# Mutational analysis of an antibody Fv against a lipocalin-like protein

The target is a lipocalin-like domain-containing protein from Bacteroidota.

Target sequence: MKKFLLTALIVFASTAGYAQKIDVDKDSGLITVDGRSYAKLIKENAPGQLGINKNFTITNLAGDELLYFVFTQEPERNRMGYETGKILTYYTLNFINSGGTGRRNGTMRAGGAAKLVAKNKLIVDGQIDPAAEKKFLLKYRNR

Starting Fv, numbered sequentially along each chain: VH: EVQLVESGGGLVKPGGSLKLSCTASGFTFNEAVMSWVRQTPEKRLEWVAFINDEGDDKYYPDTVKGRFTISRDNAENTLYLQMSSLKSEDTAIYYCARYDDGELAYWGLGTTLTVSS VL: DIQMTQSPSSLSASLGGRVTITCKASQDISLYLAWYQHKPGKGPRLLIHYASHLAPGIPSRFSGSGSGRDYSFSISNLEPEDVATYYCLQEWGTLSFGAGTKLELK

The predicted pose of the binder on its target:
Amino acid sequence: MKKFLLTALIVFASTAGYAQKIDVDKDSGLITVDGRSYAKLIKENAPGQLGINKNFTITNLAGDELLYFVFTQEPERNRMGYETGKILTYYTLNFINSGGTGRRNGTMRAGGAAKLVAKNKLIVDGQIDPAAEKKFLLKYRNR
Amino acid sequence: EVQLVESGGGLVKPGGSLKLSCTASGFTFNEAVMSWVRQTPEKRLEWVAFINDEGDDKYYPDTVKGRFTISRDNAENTLYLQMSSLKSEDTAIYYCARYDDGELAYWGLGTTLTVSS
Amino acid sequence: DIQMTQSPSSLSASLGGRVTITCKASQDISLYLAWYQHKPGKGPRLLIHYASHLAPGIPSRFSGSGSGRDYSFSISNLEPEDVATYYCLQEWGTLSFGAGTKLELK
């Protein structure tokens, strides 16, 4: 696993780009992209989840909050308004400065949240990039 | 088939120590969140410890905090409960339990700890 | 700590009958409540989660309802295999169980 970075860089650099190595330090929440400091992640227990599912706050390196990942559950309802017996589980994404909202279905860990932010290049010079946010929200619409 | 097999229970004097084990099979252990739950002689169920999949996030009720330590070995598919400073009220059947979709859905058959002089 | 008050502590009912068990939480637990069946020599079995949703493989004669602090669990068309002790579990904060209800057949 520690040797995986070098191999991944060589393999992916030749075609549509290379796979970036995105890591989250468990103690500090520092997100690094190819070893360079990118952003920070704060995790907190979501209500009713103990330590199973977390909410995440993405900050720039200065600690300014930029994006919330909010663990969200609701009963699935059919067209007649009756519950189907399934619980929908997803993250509601809240862009703090723009007020933009998105949705990412399923559960995720801190590493998954960090990858979503870094791979979509959401943060540039310590701020959410408006063009990247717009592109991201077309893919991860809150509906 | 999910299986959870607890072991290591026995008779211990007050103030003593004991380590319980739970061997897991039939699922990807290193992605599973786990708890220990005990049933007292009075037939009450009490949550005892929680550990996340990586083993770096642990929670305990006040009744055992500082005396019990949950841990895991993901390479050996094994969950542990190290118990120390044991009291008579720790006498119970101890269950290993796995979360599925946020619920304690899979349980072992339990291993019995008796704390008696 | 969230305290769960489960009632009754025991009950007896006839085959084919219906029983209802209640749990009251010391605070609002927002539907984060599960129901378990426990038989001697076995681990507990999850029946219902999120107050009203059947766990996989659980027959529809088991049901749950409630909101806020007040929750109910019912078994219809009682069968011999339903002889067990039943527990509620709140999952809003740290985990805490009700004291249990022992069900026997007449």

All structures and binding effects described here are computed, and none of these antibodies has been made or assayed.

## 1. Heavy-chain p.Met34Glu

The starting Fv, the first incumbent, has no reliable placement on the target, so heavy-chain Met34 in CDR-H1 has no assignable contacts. Its replacement by glutamate is predicted to impair binding, and the placement stays uncertain. This position usually faces the antibody core, where a charge may be poorly tolerated.

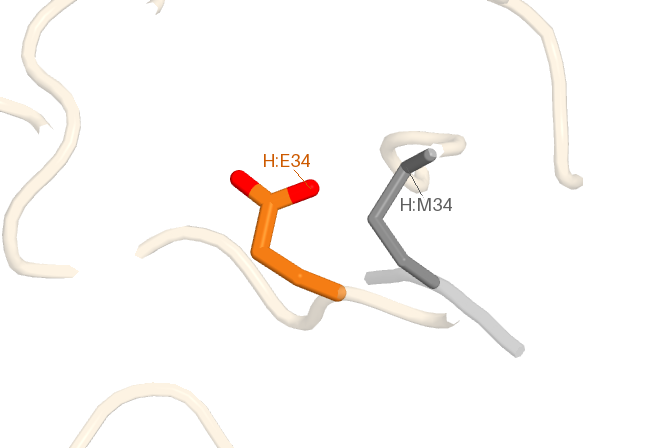
Heavy-chain p.Met34Glu, with the old side chain in gray and the new in orange; target residues, blue in close-ups, are too distant to appear here. Dashes in these pictures mark polar contacts in a single prediction; the text goes by what most predictions agree on, which may be fewer bonds.

## 2. Light-chain p.Trp92Tyr

Light-chain Trp92 in CDR-L3, whose partners are undefined, becomes the smaller aromatic tyrosine. The calculation disfavors this design. No dependable binding mode emerges to explain why, and tryptophan stays.

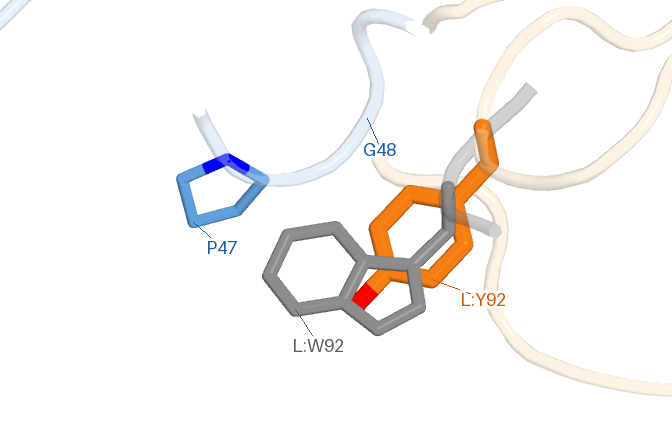
Light-chain p.Trp92Tyr beside target Pro47 and Gly48.

## 3. Heavy-chain p.Gly102Arg

A long, positively charged arginine replaces heavy-chain Gly102 in CDR-H3, which has no established contacts. The design is expected to be a weaker binder than the starting Fv and is set aside. Its modelled complex is too uncertain to supply a reason.

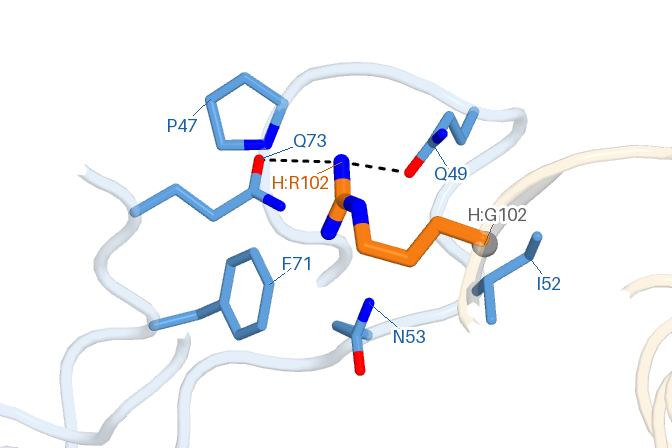
Heavy-chain p.Gly102Arg with target residues including Gln49, Ile52 and Gln73.

## 4. Heavy-chain p.Phe50Gly

This mutation removes the side chain of heavy-chain Phe50 in CDR-H2, whose contacts are likewise unresolved. The resulting Fv is predicted to bind more weakly, so the incumbent stands. Losing a large hydrophobic surface could be responsible, although there is no trustworthy geometry to confirm it.

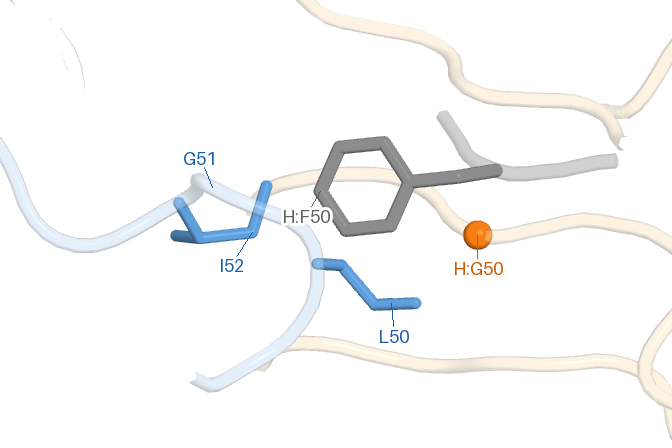
Heavy-chain p.Phe50Gly near target Leu50, Gly51 and Ile52.

## 5. Light-chain p.Trp92Glu

Light-chain Trp92, still without defined partners, is changed to negatively charged glutamate. This design is disfavored by the calculation and is dropped. Its orientation remains unsettled, but the tyrosine and glutamate results together suggest that the large indole ring is useful here.

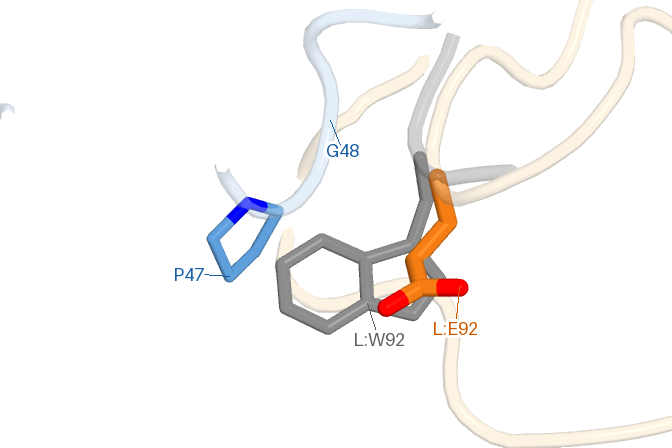
Light-chain p.Trp92Glu beside target Pro47 and Gly48.

## 6. Light-chain p.His53Phe

Phenylalanine replaces light-chain His53 in CDR-L2, another residue with no assignable contacts. The mutation is predicted to improve binding, and this design becomes the incumbent.

The Fv now adopts a credible position, with light-chain Phe53 against target Pro75, Gly85 and Ile87. Proline and isoleucine offer nonpolar surfaces, while glycine lets a ring approach the backbone. This patch probably suits a phenyl ring better than a polar imidazole, which is harder to strip of water.

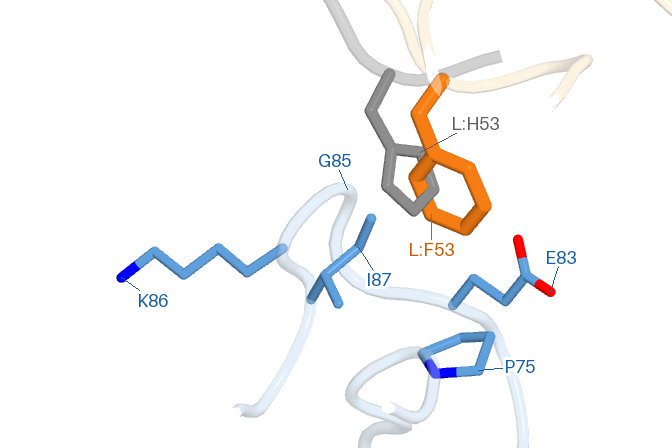
Light-chain p.His53Phe with target Pro75, Glu83, Gly85, Lys86 and Ile87.

## 7. Heavy-chain p.Phe50Leu

In the new incumbent, heavy-chain Phe50 rests against the target loop residues Leu50, Gly51 and Ile52. With leucine in its place, the Fv is predicted to bind far more weakly and can no longer be placed reliably. Phenylalanine is retained. Since neither leucine nor glycine substitutes for it, the site seems to need a broad, flat ring as well as hydrophobicity.

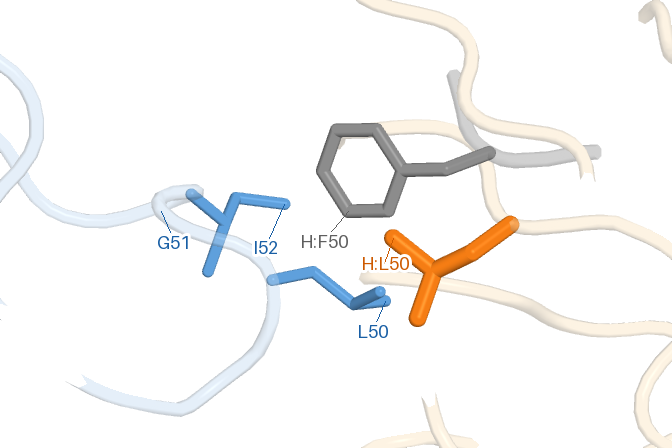
Heavy-chain p.Phe50Leu near target Leu50, Gly51 and Ile52.

## 8. Light-chain p.Tyr32Ile

Isoleucine replaces light-chain Tyr32 in CDR-L1, which lies against target Pro47 and Gly48. The calculation strongly disfavors the design, and it is discarded. Its contacts cannot be assigned, but a branched aliphatic side chain plausibly covers a proline-glycine segment less well than an aromatic face does.

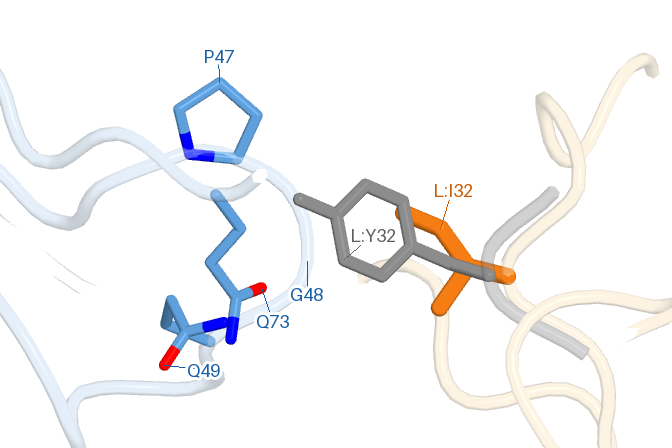
Light-chain p.Tyr32Ile, superimposed on the incumbent's pose, with target Pro47, Gly48, Gln49 and Gln73.

## 9. Light-chain p.Trp92Tyr

Tyrosine is tried again at light-chain position 92, now alongside light-chain Phe53. The incumbent's tryptophan contacts target Pro47, and its backbone hydrogen-bonds to that of target Gly48. The mutation is again predicted to impair binding and is not kept. The complex becomes uncertain; because either residue could form the backbone bond, poorer coverage of the proline is the likelier cause.

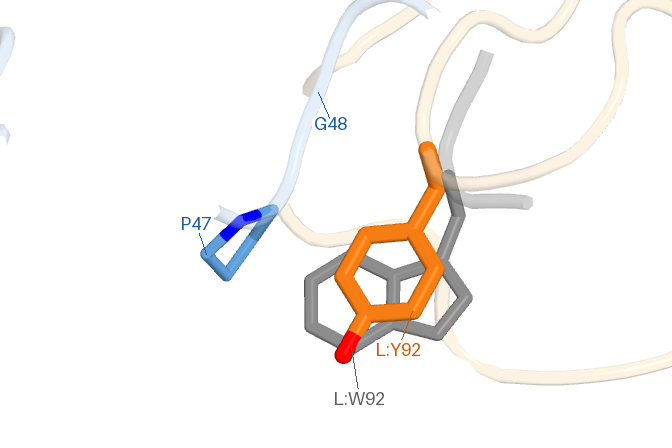
Light-chain p.Trp92Tyr with target Pro47 and Gly48.

## 10. Light-chain p.His49Gly

Light-chain His49, a framework residue that only grazes target Ile87, becomes glycine. This design is expected to be a much weaker binder and is rejected. It lacks a dependable binding mode, and so slight a contact hardly explains the loss. The side chain may instead support the neighboring CDR-L2 loop.

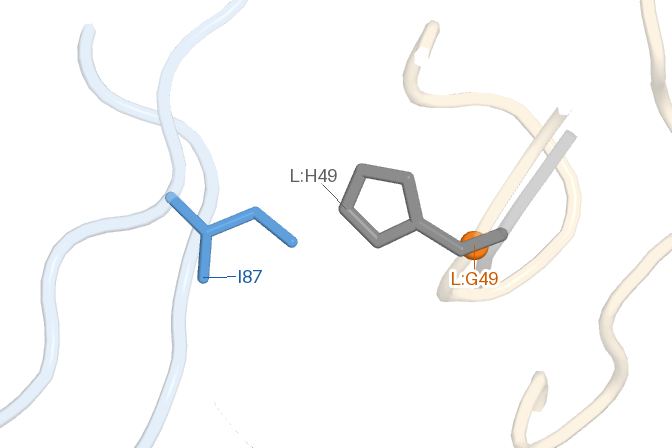
Light-chain p.His49Gly near target Ile87.

## 11. Light-chain p.Leu95Phe

Phenylalanine replaces light-chain Leu95 in CDR-L3, which makes a hydrophobic contact with target Leu50. Weaker binding is predicted, leaving the incumbent in place. The new contacts are unresolved, but a larger, more rigid ring may crowd a space that leucine already fills.

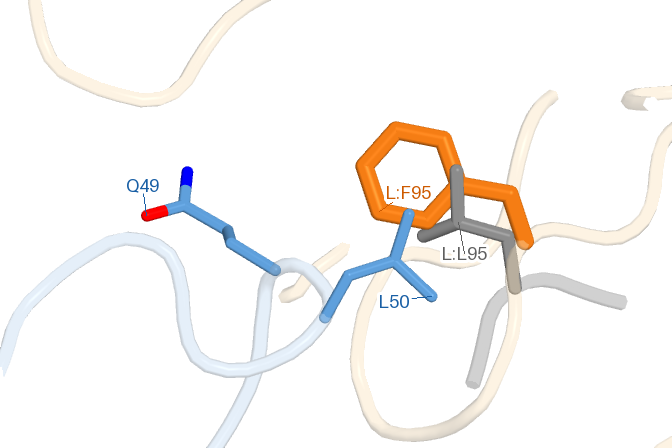
Light-chain p.Leu95Phe beside target Gln49 and Leu50.

## 12. Light-chain p.Gly93Asn

Light-chain Gly93 in CDR-L3, in marginal contact with target Leu50, is changed to asparagine. The mutation is predicted to impair binding severely and is not carried forward. No convincing placement remains. Glycine may permit a loop shape, or a close approach to the target, that asparagine hinders.

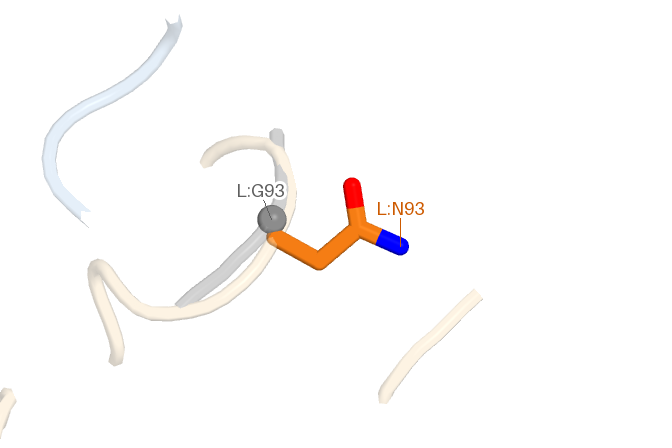
Light-chain p.Gly93Asn, with no target residue near enough to be shown.

## 13. Light-chain p.His49Phe

Light-chain His49, at the edge of target Ile87, now becomes phenylalanine. Predicted binding is essentially unchanged, and the incumbent keeps histidine. The phenyl ring meets target Ile87 more fully, without evident benefit. Taken with the glycine result, this suggests that filling the space matters more than the polarity of the ring.

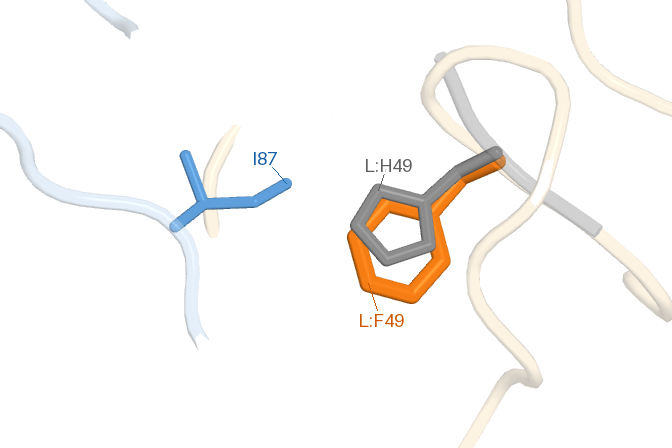
Light-chain p.His49Phe near target Ile87.

## 14. Heavy-chain p.Gly102Arg

Arginine is reintroduced at heavy-chain Gly102, which brushes target Ile52 in the incumbent. This time the design is favored by the calculation, and it becomes the incumbent.

Heavy-chain Arg102 hydrogen-bonds through its backbone to target Gln49, forms further hydrogen bonds with target Gln73 and Thr89, and lies against target Ile87. Light-chain Tyr32 gains contact with target Gln49, while light-chain Tyr50 meets target Gln73 and hydrogen-bonds to its backbone. In exchange, heavy-chain Phe50 and Tyr59 lose contact with target Gly51, and that tyrosine loses its hydrogen bond to target Lys54.

Arginine's reach to polar groups on the target's strands probably outweighs these losses. The same mutation is disfavored in design 3, so its benefit appears to depend on light-chain Phe53, perhaps because that residue settles the orientation of the Fv.

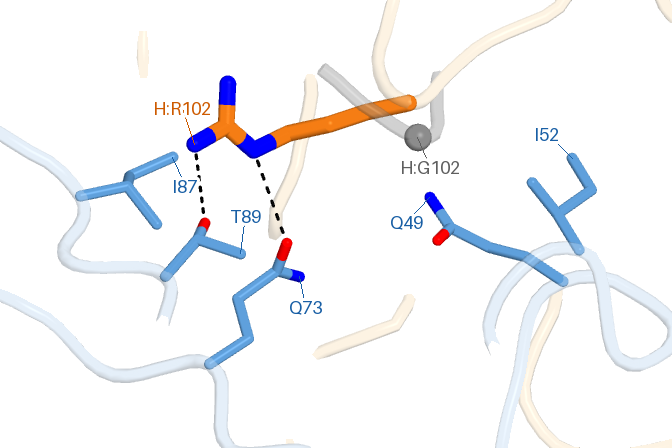
Heavy-chain p.Gly102Arg with target Gln49, Ile52, Gln73, Ile87 and Thr89.

## 15. Heavy-chain p.Val33His

Histidine replaces heavy-chain Val33 in CDR-H1, which sits against target Ile52. The design is predicted to bind far more tightly and takes over as the incumbent.

Heavy-chain His33 keeps the same partner. Heavy-chain Arg102 gains packing against target Gln49 and Ile52, while giving up its contact with target Ile87 and its hydrogen bond to target Thr89. The imidazole and the arginine may together enclose the target loop more snugly, although the contacts alone do not explain so large an effect.

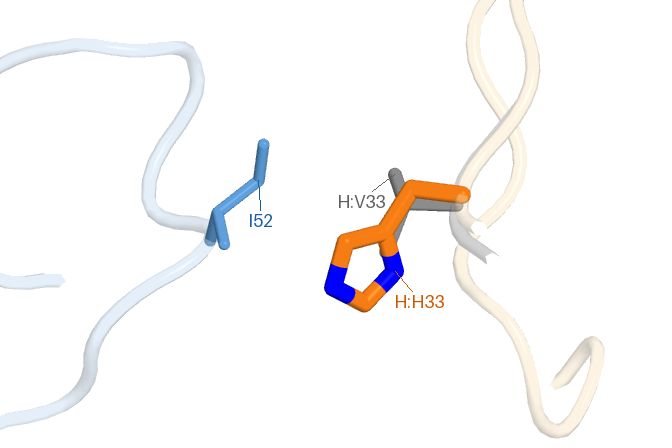
Heavy-chain p.Val33His beside target Ile52.

## Final design and interface preferences

Design 15 is the best overall, combining light-chain p.His53Phe with heavy-chain p.Gly102Arg and p.Val33His. It is expected to be a much stronger binder than the starting Fv, though its interface is modelled with only moderate confidence.

Final Fv: VH: EVQLVESGGGLVKPGGSLKLSCTASGFTFNEAHMSWVRQTPEKRLEWVAFINDEGDDKYYPDTVKGRFTISRDNAENTLYLQMSSLKSEDTAIYYCARYDDRELAYWGLGTTLTVSS VL: DIQMTQSPSSLSASLGGRVTITCKASQDISLYLAWYQHKPGKGPRLLIHYASFLAPGIPSRFSGSGSGRDYSFSISNLEPEDVATYYCLQEWGTLSFGAGTKLELK

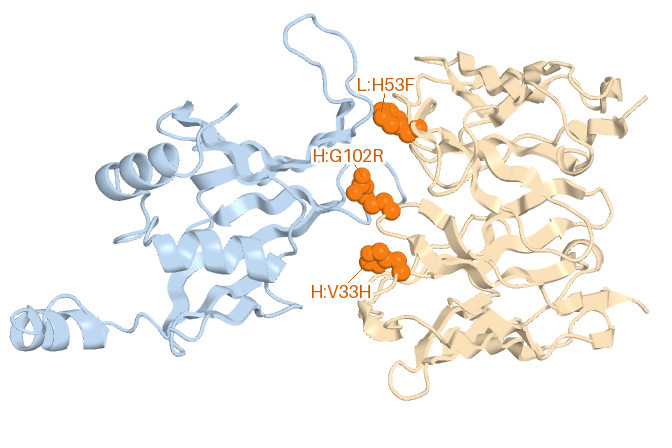
The final complex, with the target in pale blue, the Fv in pale orange and the side chains that differ from the start as orange spheres.

The predictions favor a binder that surrounds the target loop from Pro47 to Ile52, largely with rings. Light-chain Trp92 and Tyr32 cover target Pro47 to Gln49. Heavy-chain Trp47, Phe50 and Tyr59 join light-chain Leu95 around target Leu50, while heavy-chain His33, Phe50 and Tyr99 meet target Ile52. A second patch, around target Pro75 and Ile87, takes light-chain Tyr50 and favors a nonpolar ring at light-chain position 53.

With that ring present, the calculation favors the long hydrogen-bond donor arginine at heavy-chain position 102, linking target Gln49 and Gln73. The backbones of light-chain Glu91 and Trp92 pair with those of target Gln49 and Gly48, respectively. Modelled salt bridges join heavy-chain Asp53 to target Arg109, heavy-chain Glu54 to target Lys26 and Arg109, and heavy-chain Asp57 to target Lys54, although no mutation tests them.

The predictions argue against losing the rings at heavy-chain position 50 and light-chain positions 32 and 49, shrinking light-chain Trp92, enlarging light-chain Gly93 or Leu95, and placing an acid at heavy-chain position 34. They also suggest that a mutation disfavored while the binding mode is uncertain can merit another try once the Fv has a defined position.